Side-chain choices for a nanobody against FliW

The surface this nanobody covers is made mostly of loops, several rich in acidic residues, together with short stretches of strand and one face of a helix near the C-terminus. It belongs to the flagellar assembly factor FliW from a candidate division Zixibacteria bacterium. Every structure and every statement about binding here comes from computer prediction, with nothing measured.

Target sequence: MVFESEHFGKINYKKSETIWMAKGLLGFEGSHQFILLSPEEQDPFKWLQSVDDESLAFLVIDPLLVKPDFNIDINPKDLAILECKNASDLIIYLLVTIPKGRIEQMTANLQAPIIINRANLHAIQLIINESGHITQYPIFKALEKKLSGDK

Starting nanobody: EVQLVESGGGLVQPGGSLRLSCAASGVTFSFGVMGWFRQAPGKGREFVATHSRYGDSGRTNYADSVKGRFTISRDNAGNSVYLQMNSLRAEDTAVYYCLFSVVGNIRNLDDYAYWGQGTQVTVSS

In silico complex, binder last:
Amino acid sequence: MVFESEHFGKINYKKSETIWMAKGLLGFEGSHQFILLSPEEQDPFKWLQSVDDESLAFLVIDPLLVKPDFNIDINPKDLAILECKNASDLIIYLLVTIPKGRIEQMTANLQAPIIINRANLHAIQLIINESGHITQYPIFKALEKKLSGDK
Amino acid sequence: EVQLVESGGGLVQPGGSLRLSCAASGVTFSFGVMGWFRQAPGKGREFVATHSRYGDSGRTNYADSVKGRFTISRDNAGNSVYLQMNSLRAEDTAVYYCLFSVVGNIRNLDDYAYWGQGTQVTVSS
Repeated sequence: MVFESEHFGKINYKKSETIWMAKGLLGFEGSHQFILLSPEEQDPFKWLQSVDDESLAFLVIDPLLVKPDFNIDINPKDLAILECKNASDLIIYLLVTIPKGRIEQMTANLQAPIIINRANLHAIQLIINESGHITQYPIFKALEKKLSGDK
Repeated sequence: EVQLVESGGGLVQPGGSLRLSCAASGVTFSFGVMGWFRQAPGKGREFVATHSRYGDSGRTNYADSVKGRFTISRDNAGNSVYLQMNSLRAEDTAVYYCLFSVVGNIRNLDDYAYWGQGTQVTVSS
């Protein structure tokens, strides 16, 4: 399948790579079909690109790279939407914001993670109402430390 | 304040060599992409080479027009990048810009990148 992204240009993808976001994303509840792009294999950032809207893409990161103690409990209703049979199939991504021209001020949203079941590519965005999950968690220093290779 | 400063440009005869340097200051960039774009008069900015580092060793990427002639390298601290340009041709004449980005391969690099001021390379007999 071929898709033209405003962000990446021409993308060739298989239908089997399409992520189904049953409830969409907060503010974009009508957007259900996405693909996960990694411009470089070792790039810590990935892009969640809509395949229905050429302009819609979200920057995401594995929480283990920036907050290793990140943890969530997923209620049975959300597990049912994910059709989850094994918890080890669940992948967590955090949405990243990089302020224009201020990359050192990048943040991750700990309150609204994206959960993907890698076995079937069903996904949801959760809302976490716990005090330790803030929306603008600074990640630049943690990334720098994690990716420096000497610490 | 973050700055990228290029050096090493100049006038050289066809077949000659130059080595460009770019140093970042104001913050330590131990990960991400550093590299070179160039712009000839009346043309758009064109990709030359990148060095991506996310962890151990880096990866390099080159435009087809410079493969085998240009070599990019990056110091151990990750704050400086170099471009060794050999077998220079008239069509290599351009202003060479250094860049740094935390994300790669995106059309909107200006949102995620710092750019240097540029250094002139002129290949003329």

Residues are numbered sequentially along each chain, without an antibody numbering scheme. Each round makes a substitution in the nanobody and compares it with the baseline, the best design so far.

Round 1. The substitution is valine 33 to isoleucine in CDR1, where the valine only grazes the target's Glu40. With isoleucine in place, predicted binding is much stronger, and this variant becomes the baseline. Ile33 makes no steady target contact, although the nanobody's Arg107 gains a hydrogen bond to the backbone of target Ser5. The benefit may be indirect, with the extra methylene helping to settle the binding loops.

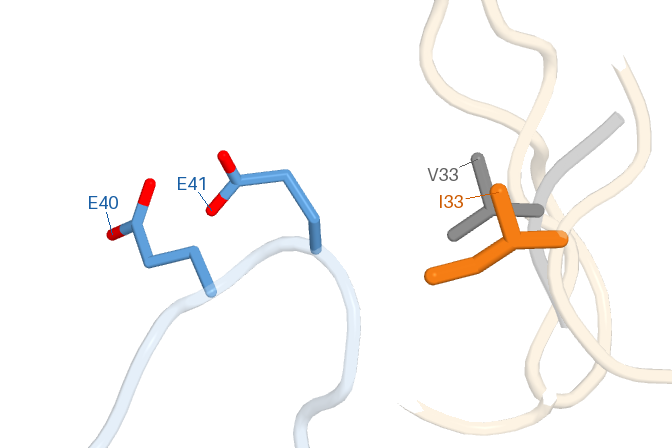
Valine 33 to isoleucine near target Glu40 and Glu41, with the old side chain gray, the new one orange and target residues blue. Here and below, any dashes link polar atoms that lie close in one sampled model; the description keeps to bonds found in a majority of the models.

Round 2. Tyrosine 54 to tryptophan alters a CDR2 residue that rests against target Gln42 and Pro44. The variant is expected to bind about as well as the baseline, which stays unchanged. Tryptophan keeps Pro44 and trades Gln42 for Asp43, so in this setting one aromatic ring seems to serve as well as the other.

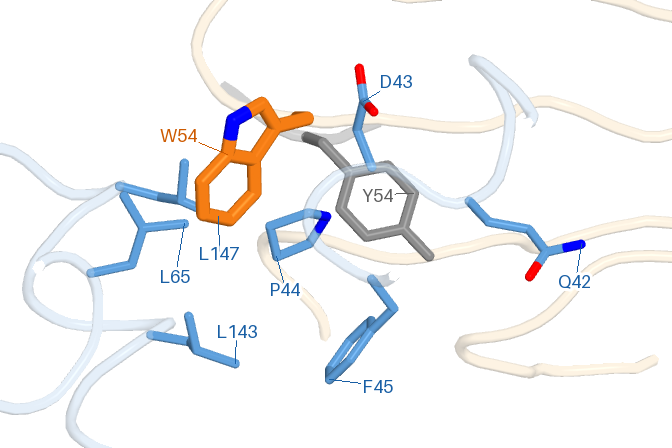
Tyrosine 54 to tryptophan, with target Gln42 through Phe45, Leu65, Leu143 and Leu147.

Round 3. In CDR3, serine 101 to aspartate replaces a residue that just brushes target Ile103. Once this change is made, the modelled interaction is severely undermined, and the serine stays. The variant has no reliable placement on the target, so its contacts cannot be read. A carboxylate beside a hydrophobic side chain would plausibly be costly to strip of water.

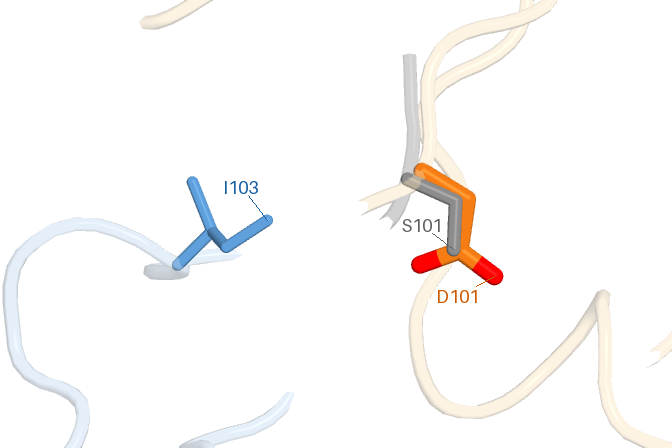
Serine 101 to aspartate beside target Ile103.

Round 4. Valine 103 to alanine shortens a CDR3 side chain that nestles among the target's Phe45, Trp47 and Leu59. The computed result is far weaker binding, so valine is kept. No dependable bound arrangement emerges. Removing two methyl groups probably leaves this hydrophobic pocket underfilled.

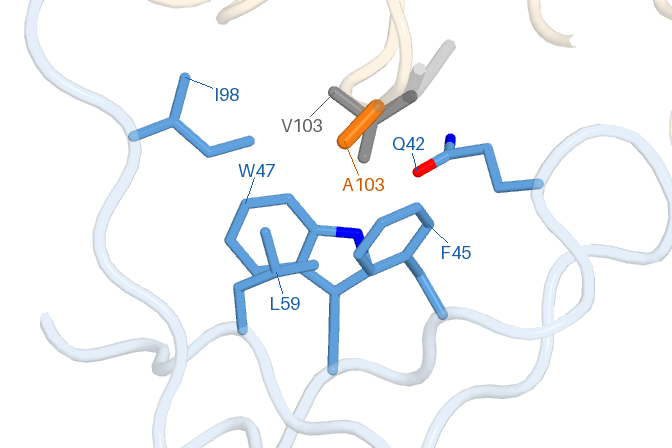
Valine 103 to alanine, with target Gln42, Phe45, Trp47, Leu59 and Ile98.

Round 5. Isoleucine 106 to glycine removes a CDR3 side chain lying against target His7, Phe8 and Trp47. Taken on its own, the substitution is predicted to disfavor binding strongly, and it is dropped. The model cannot position this variant with confidence. Glycine offers the three rings almost no surface to pack against and may also loosen the loop.

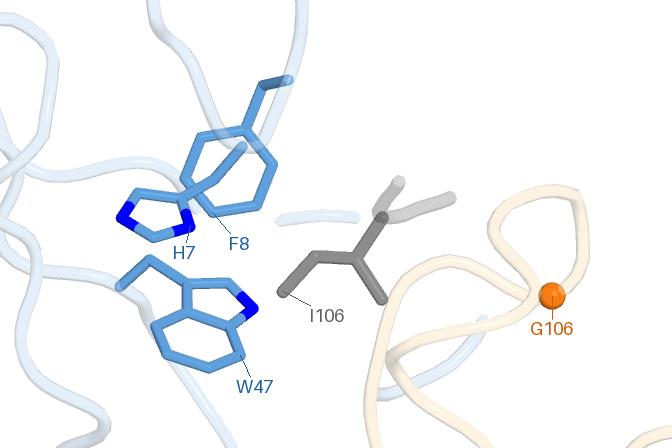
Isoleucine 106 to glycine, overlaid on the baseline pose, with target His7, Phe8 and Trp47.

Round 6. Serine 30 to arginine lengthens a CDR1 residue that touches Ser148 on the target's helix. With arginine in place, predicted binding is weaker than for the baseline, which stands. Arg30 keeps Ser148, reaches target Glu144 and forms a salt bridge with target Asp150. These additions do not explain the loss, though an exposed salt bridge often repays little of the cost of immobilizing a long side chain.

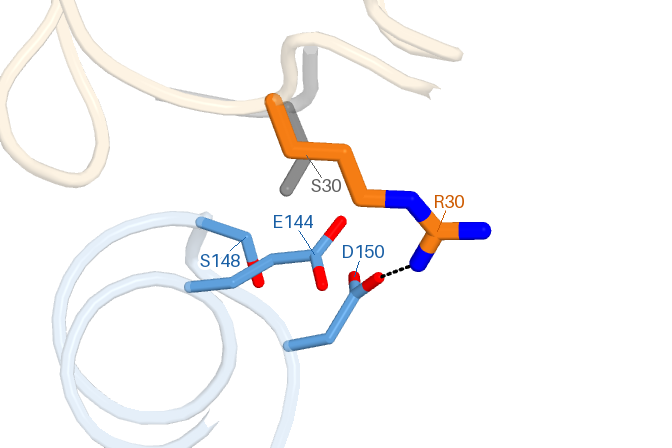
Serine 30 to arginine, with target Glu144, Ser148 and Asp150.

Round 7. Tyrosine 112 to arginine exchanges a CDR3 ring that leans on target Trp47 and Ile98. The variant is predicted to bind far less avidly and is set aside. Its position on the target becomes uncertain. A flexible, charged chain is presumably a poor replacement for a flat ring against these nonpolar neighbors.

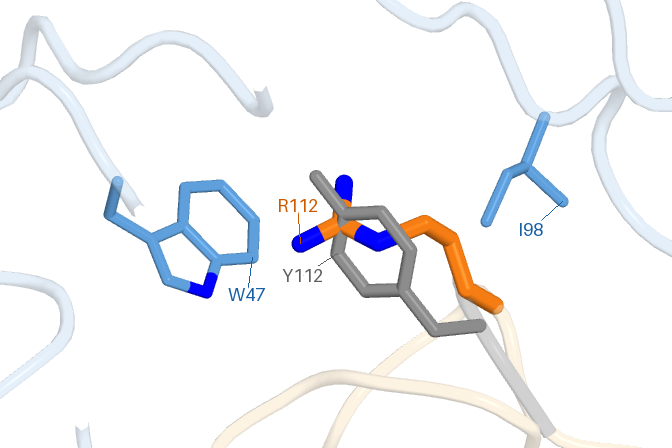
Tyrosine 112 to arginine beside target Trp47 and Ile98.

Round 8. Tyrosine 114 to phenylalanine removes a single hydroxyl from CDR3. The tyrosine contacts target Gly101 and Ile103, and hydrogen-bonds to Glu104 and the Ile103 backbone. Once the hydroxyl is gone, the computed interaction is greatly weakened, so tyrosine remains. No trustworthy complex is obtained, but because the ring is retained, the lost hydrogen bonding is the likely cause.

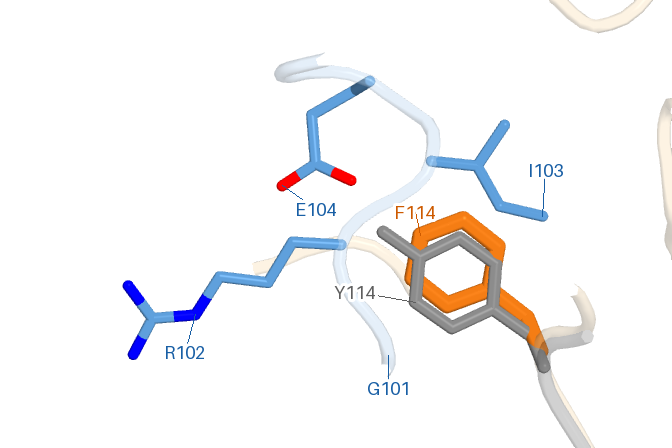
Tyrosine 114 to phenylalanine, with target Gly101, Arg102, Ile103 and Glu104.

Round 9. Serine 30 to tyrosine returns to the CDR1 position next to target Ser148. The calculation gives weaker binding, and serine is again retained. Like arginine, tyrosine touches both Glu144 and Ser148 on the target. Two chemically different large residues fare poorly despite added contact, which suggests that this position prefers a small one.

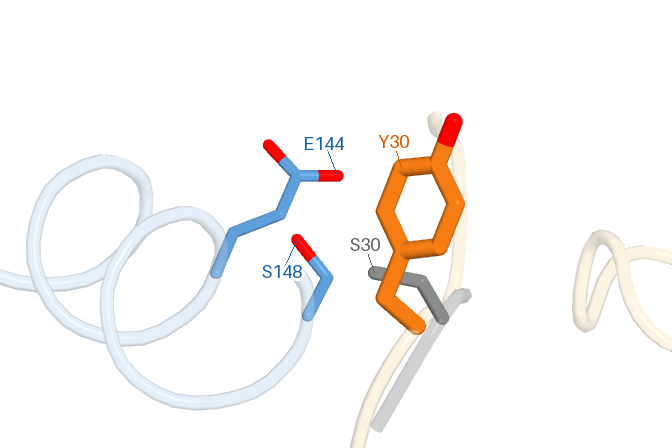
Serine 30 to tyrosine beside target Glu144 and Ser148.

Round 10. Valine 102 to tryptophan enlarges a CDR3 residue seated among target Phe45, Ile103 and Met106. By itself, the substitution appears in the model to disfavor binding heavily, and it is not adopted. The variant finds no convincing way to dock. The indole is probably too bulky for the space that valine occupies.

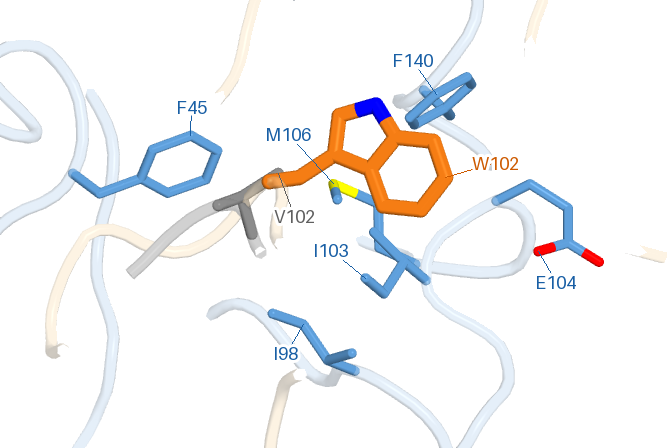
Valine 102 to tryptophan, overlaid on the baseline pose, with target Phe45, Ile98, Ile103, Glu104, Met106 and Phe140.

Round 11. Phenylalanine 31 to tyrosine adds a hydroxyl to a CDR1 ring that lies along the target helix at Phe140, Leu143, Glu144 and Leu147. With tyrosine in place, predicted binding is much weaker, so phenylalanine stays. The resulting complex is too uncertain to interpret. The hydroxyl may crowd this largely nonpolar site or be buried without a hydrogen-bonding partner.

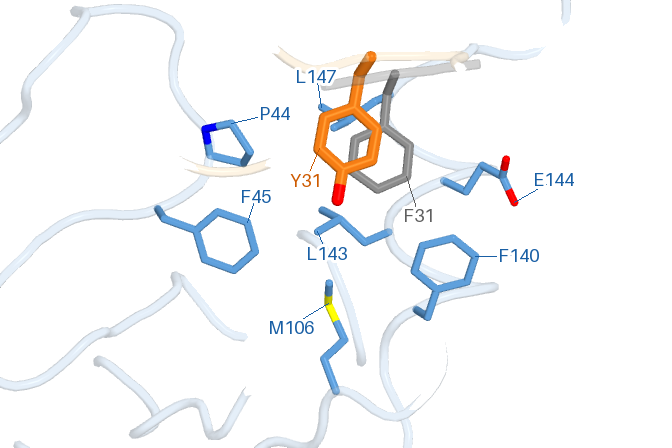
Phenylalanine 31 to tyrosine, with target Pro44, Phe45, Met106, Phe140, Leu143, Glu144 and Leu147.

Round 12. Valine 102 to leucine adds one carbon at the CDR3 position facing target Phe45, Ile103 and Met106. This variant is expected to bind far less avidly than the baseline and is discarded. As with tryptophan, no well-defined binding mode appears. Both replacements are hydrophobic, but both are larger and lack valine's beta branch, so size and shape seem to govern this pocket.

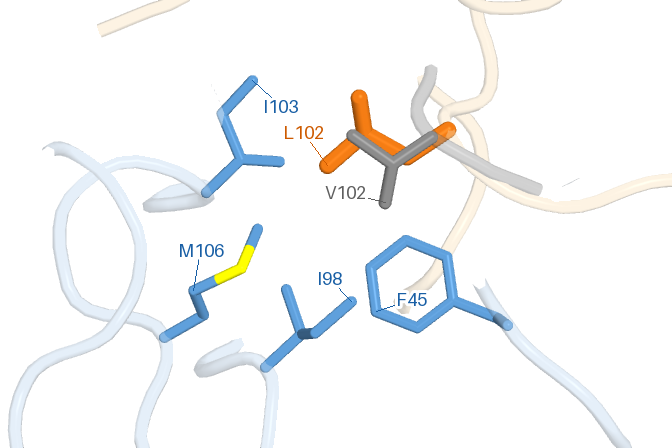
Valine 102 to leucine among target Phe45, Ile98, Ile103 and Met106.

Round 13. Serine 52 to glycine trims a CDR2 residue that has no stable target contact in the baseline. Once it is made, the predicted interaction is badly undermined, and the serine is kept. The variant cannot be placed reliably, and lost target contacts do not account for that. Serine may help hold CDR2 in a shape that glycine relaxes.

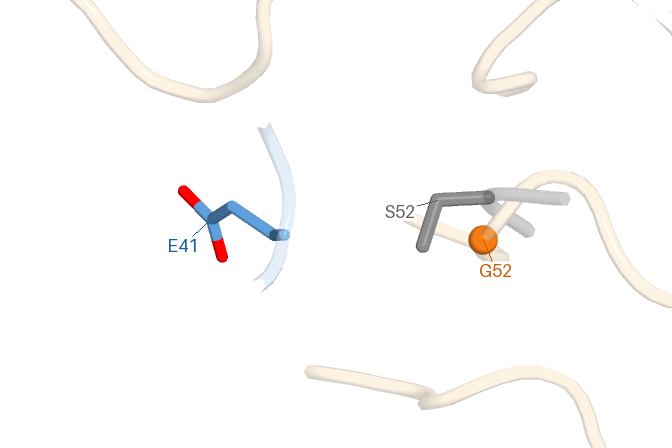
Serine 52 to glycine near target Glu41.

Round 14. Glycine 104 to serine adds a side chain at a CDR3 position with no persistent target contact. The computed outcome is tighter binding, and the variant becomes the baseline. The backbone of Ser104 now hydrogen-bonds to target Gln42, while the nanobody's Ser52 gains contact with target Glu41 and its Tyr54 with target Leu147. Since the new bond uses the backbone, serine may act by steadying the loop.

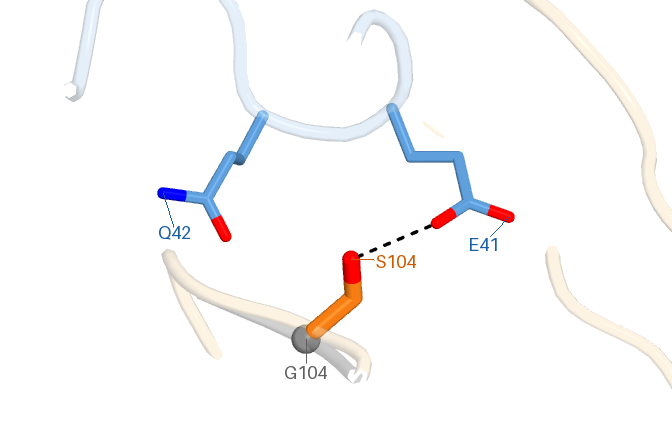
Glycine 104 to serine beside target Glu41 and Gln42.

Round 15. Isoleucine 106 to proline revisits the CDR3 contact with target His7, Phe8 and Trp47. Taken alone, it is predicted to disfavor binding strongly, so isoleucine stays. Pro106 holds no lasting target contact, and the interface shifts. On the nanobody, Ser52 trades Glu41 for a hydrogen bond to Glu40, Phe45 contact passes from Tyr54 to Val103, and the Ser104 backbone bonds to Asp43. Flexible glycine and rigid proline both fare badly, pointing to isoleucine's hydrophobic reach as what matters.

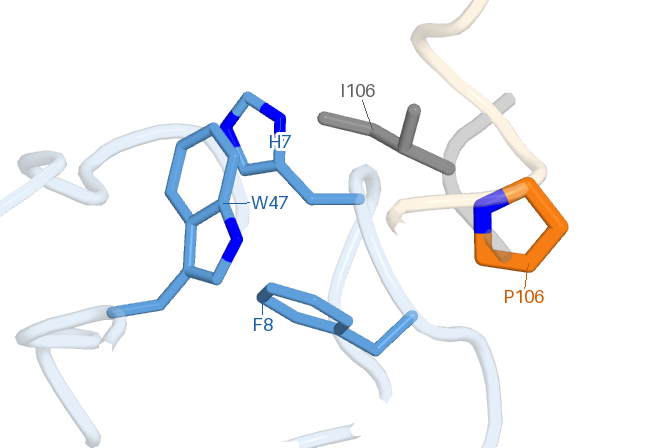
Isoleucine 106 to proline, with target His7, Phe8 and Trp47.

Round 16. Tyrosine 54 to tryptophan is now made with Ser104 present, where the CDR2 tyrosine touches target Gln42, Asp43, Pro44, Phe45 and Leu147. With tryptophan in place, predicted binding is stronger, and the substitution is carried forward. Trp54 retains Asp43, Pro44 and Leu147, and the nanobody's Phe29 gains contact with target Phe140. The same change was neutral in round 2, when neither ring reached Leu147, so Ser104 may seat the nanobody where the larger ring becomes useful.

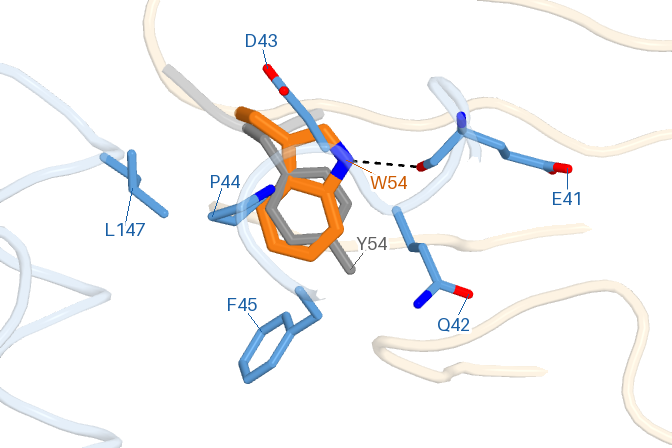
Tyrosine 54 to tryptophan, with target Glu41 through Phe45 and Leu147.

The best design combines valine 33 to isoleucine, glycine 104 to serine and tyrosine 54 to tryptophan. It is predicted to bind far better than the starting nanobody, although confidence in its modelled interface is only moderate.

Final nanobody: EVQLVESGGGLVQPGGSLRLSCAASGVTFSFGIMGWFRQAPGKGREFVATHSRWGDSGRTNYADSVKGRFTISRDNAGNSVYLQMNSLRAEDTAVYYCLFSVVSNIRNLDDYAYWGQGTQVTVSS

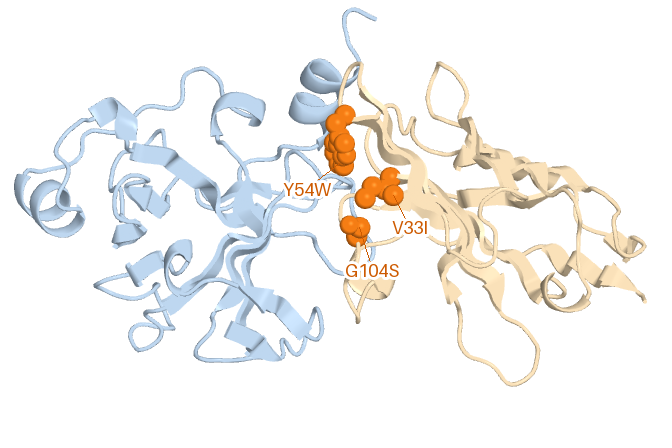
The whole final complex, with the target pale blue, the nanobody pale orange and the side chains that differ from the start as orange spheres.

Against FliW, the predictions favor closely fitted hydrophobic side chains from CDR3: valine at 102 against target Phe45, Ile103 and Met106, valine at 103 against Trp47 and Leu59, isoleucine at 106 against His7, Phe8 and Trp47, and tyrosine at 112 against Trp47 and Ile98. They favor phenylalanine at 31 on the target helix, and a tyrosine at 114 that can hydrogen-bond to the target's Ile103 backbone and Glu104. Around the acidic loop from target Glu40 to Asp43, they prefer isoleucine at 33, serine at 52 and 104, and, with Ser104 present, tryptophan at 54. The changes they disfavor are bulk at nanobody positions 30 or 102, shorter side chains at 52, 103 or 106, a negative charge at 101, a positive charge at 112, and adding a hydroxyl at 31 or removing one at 114.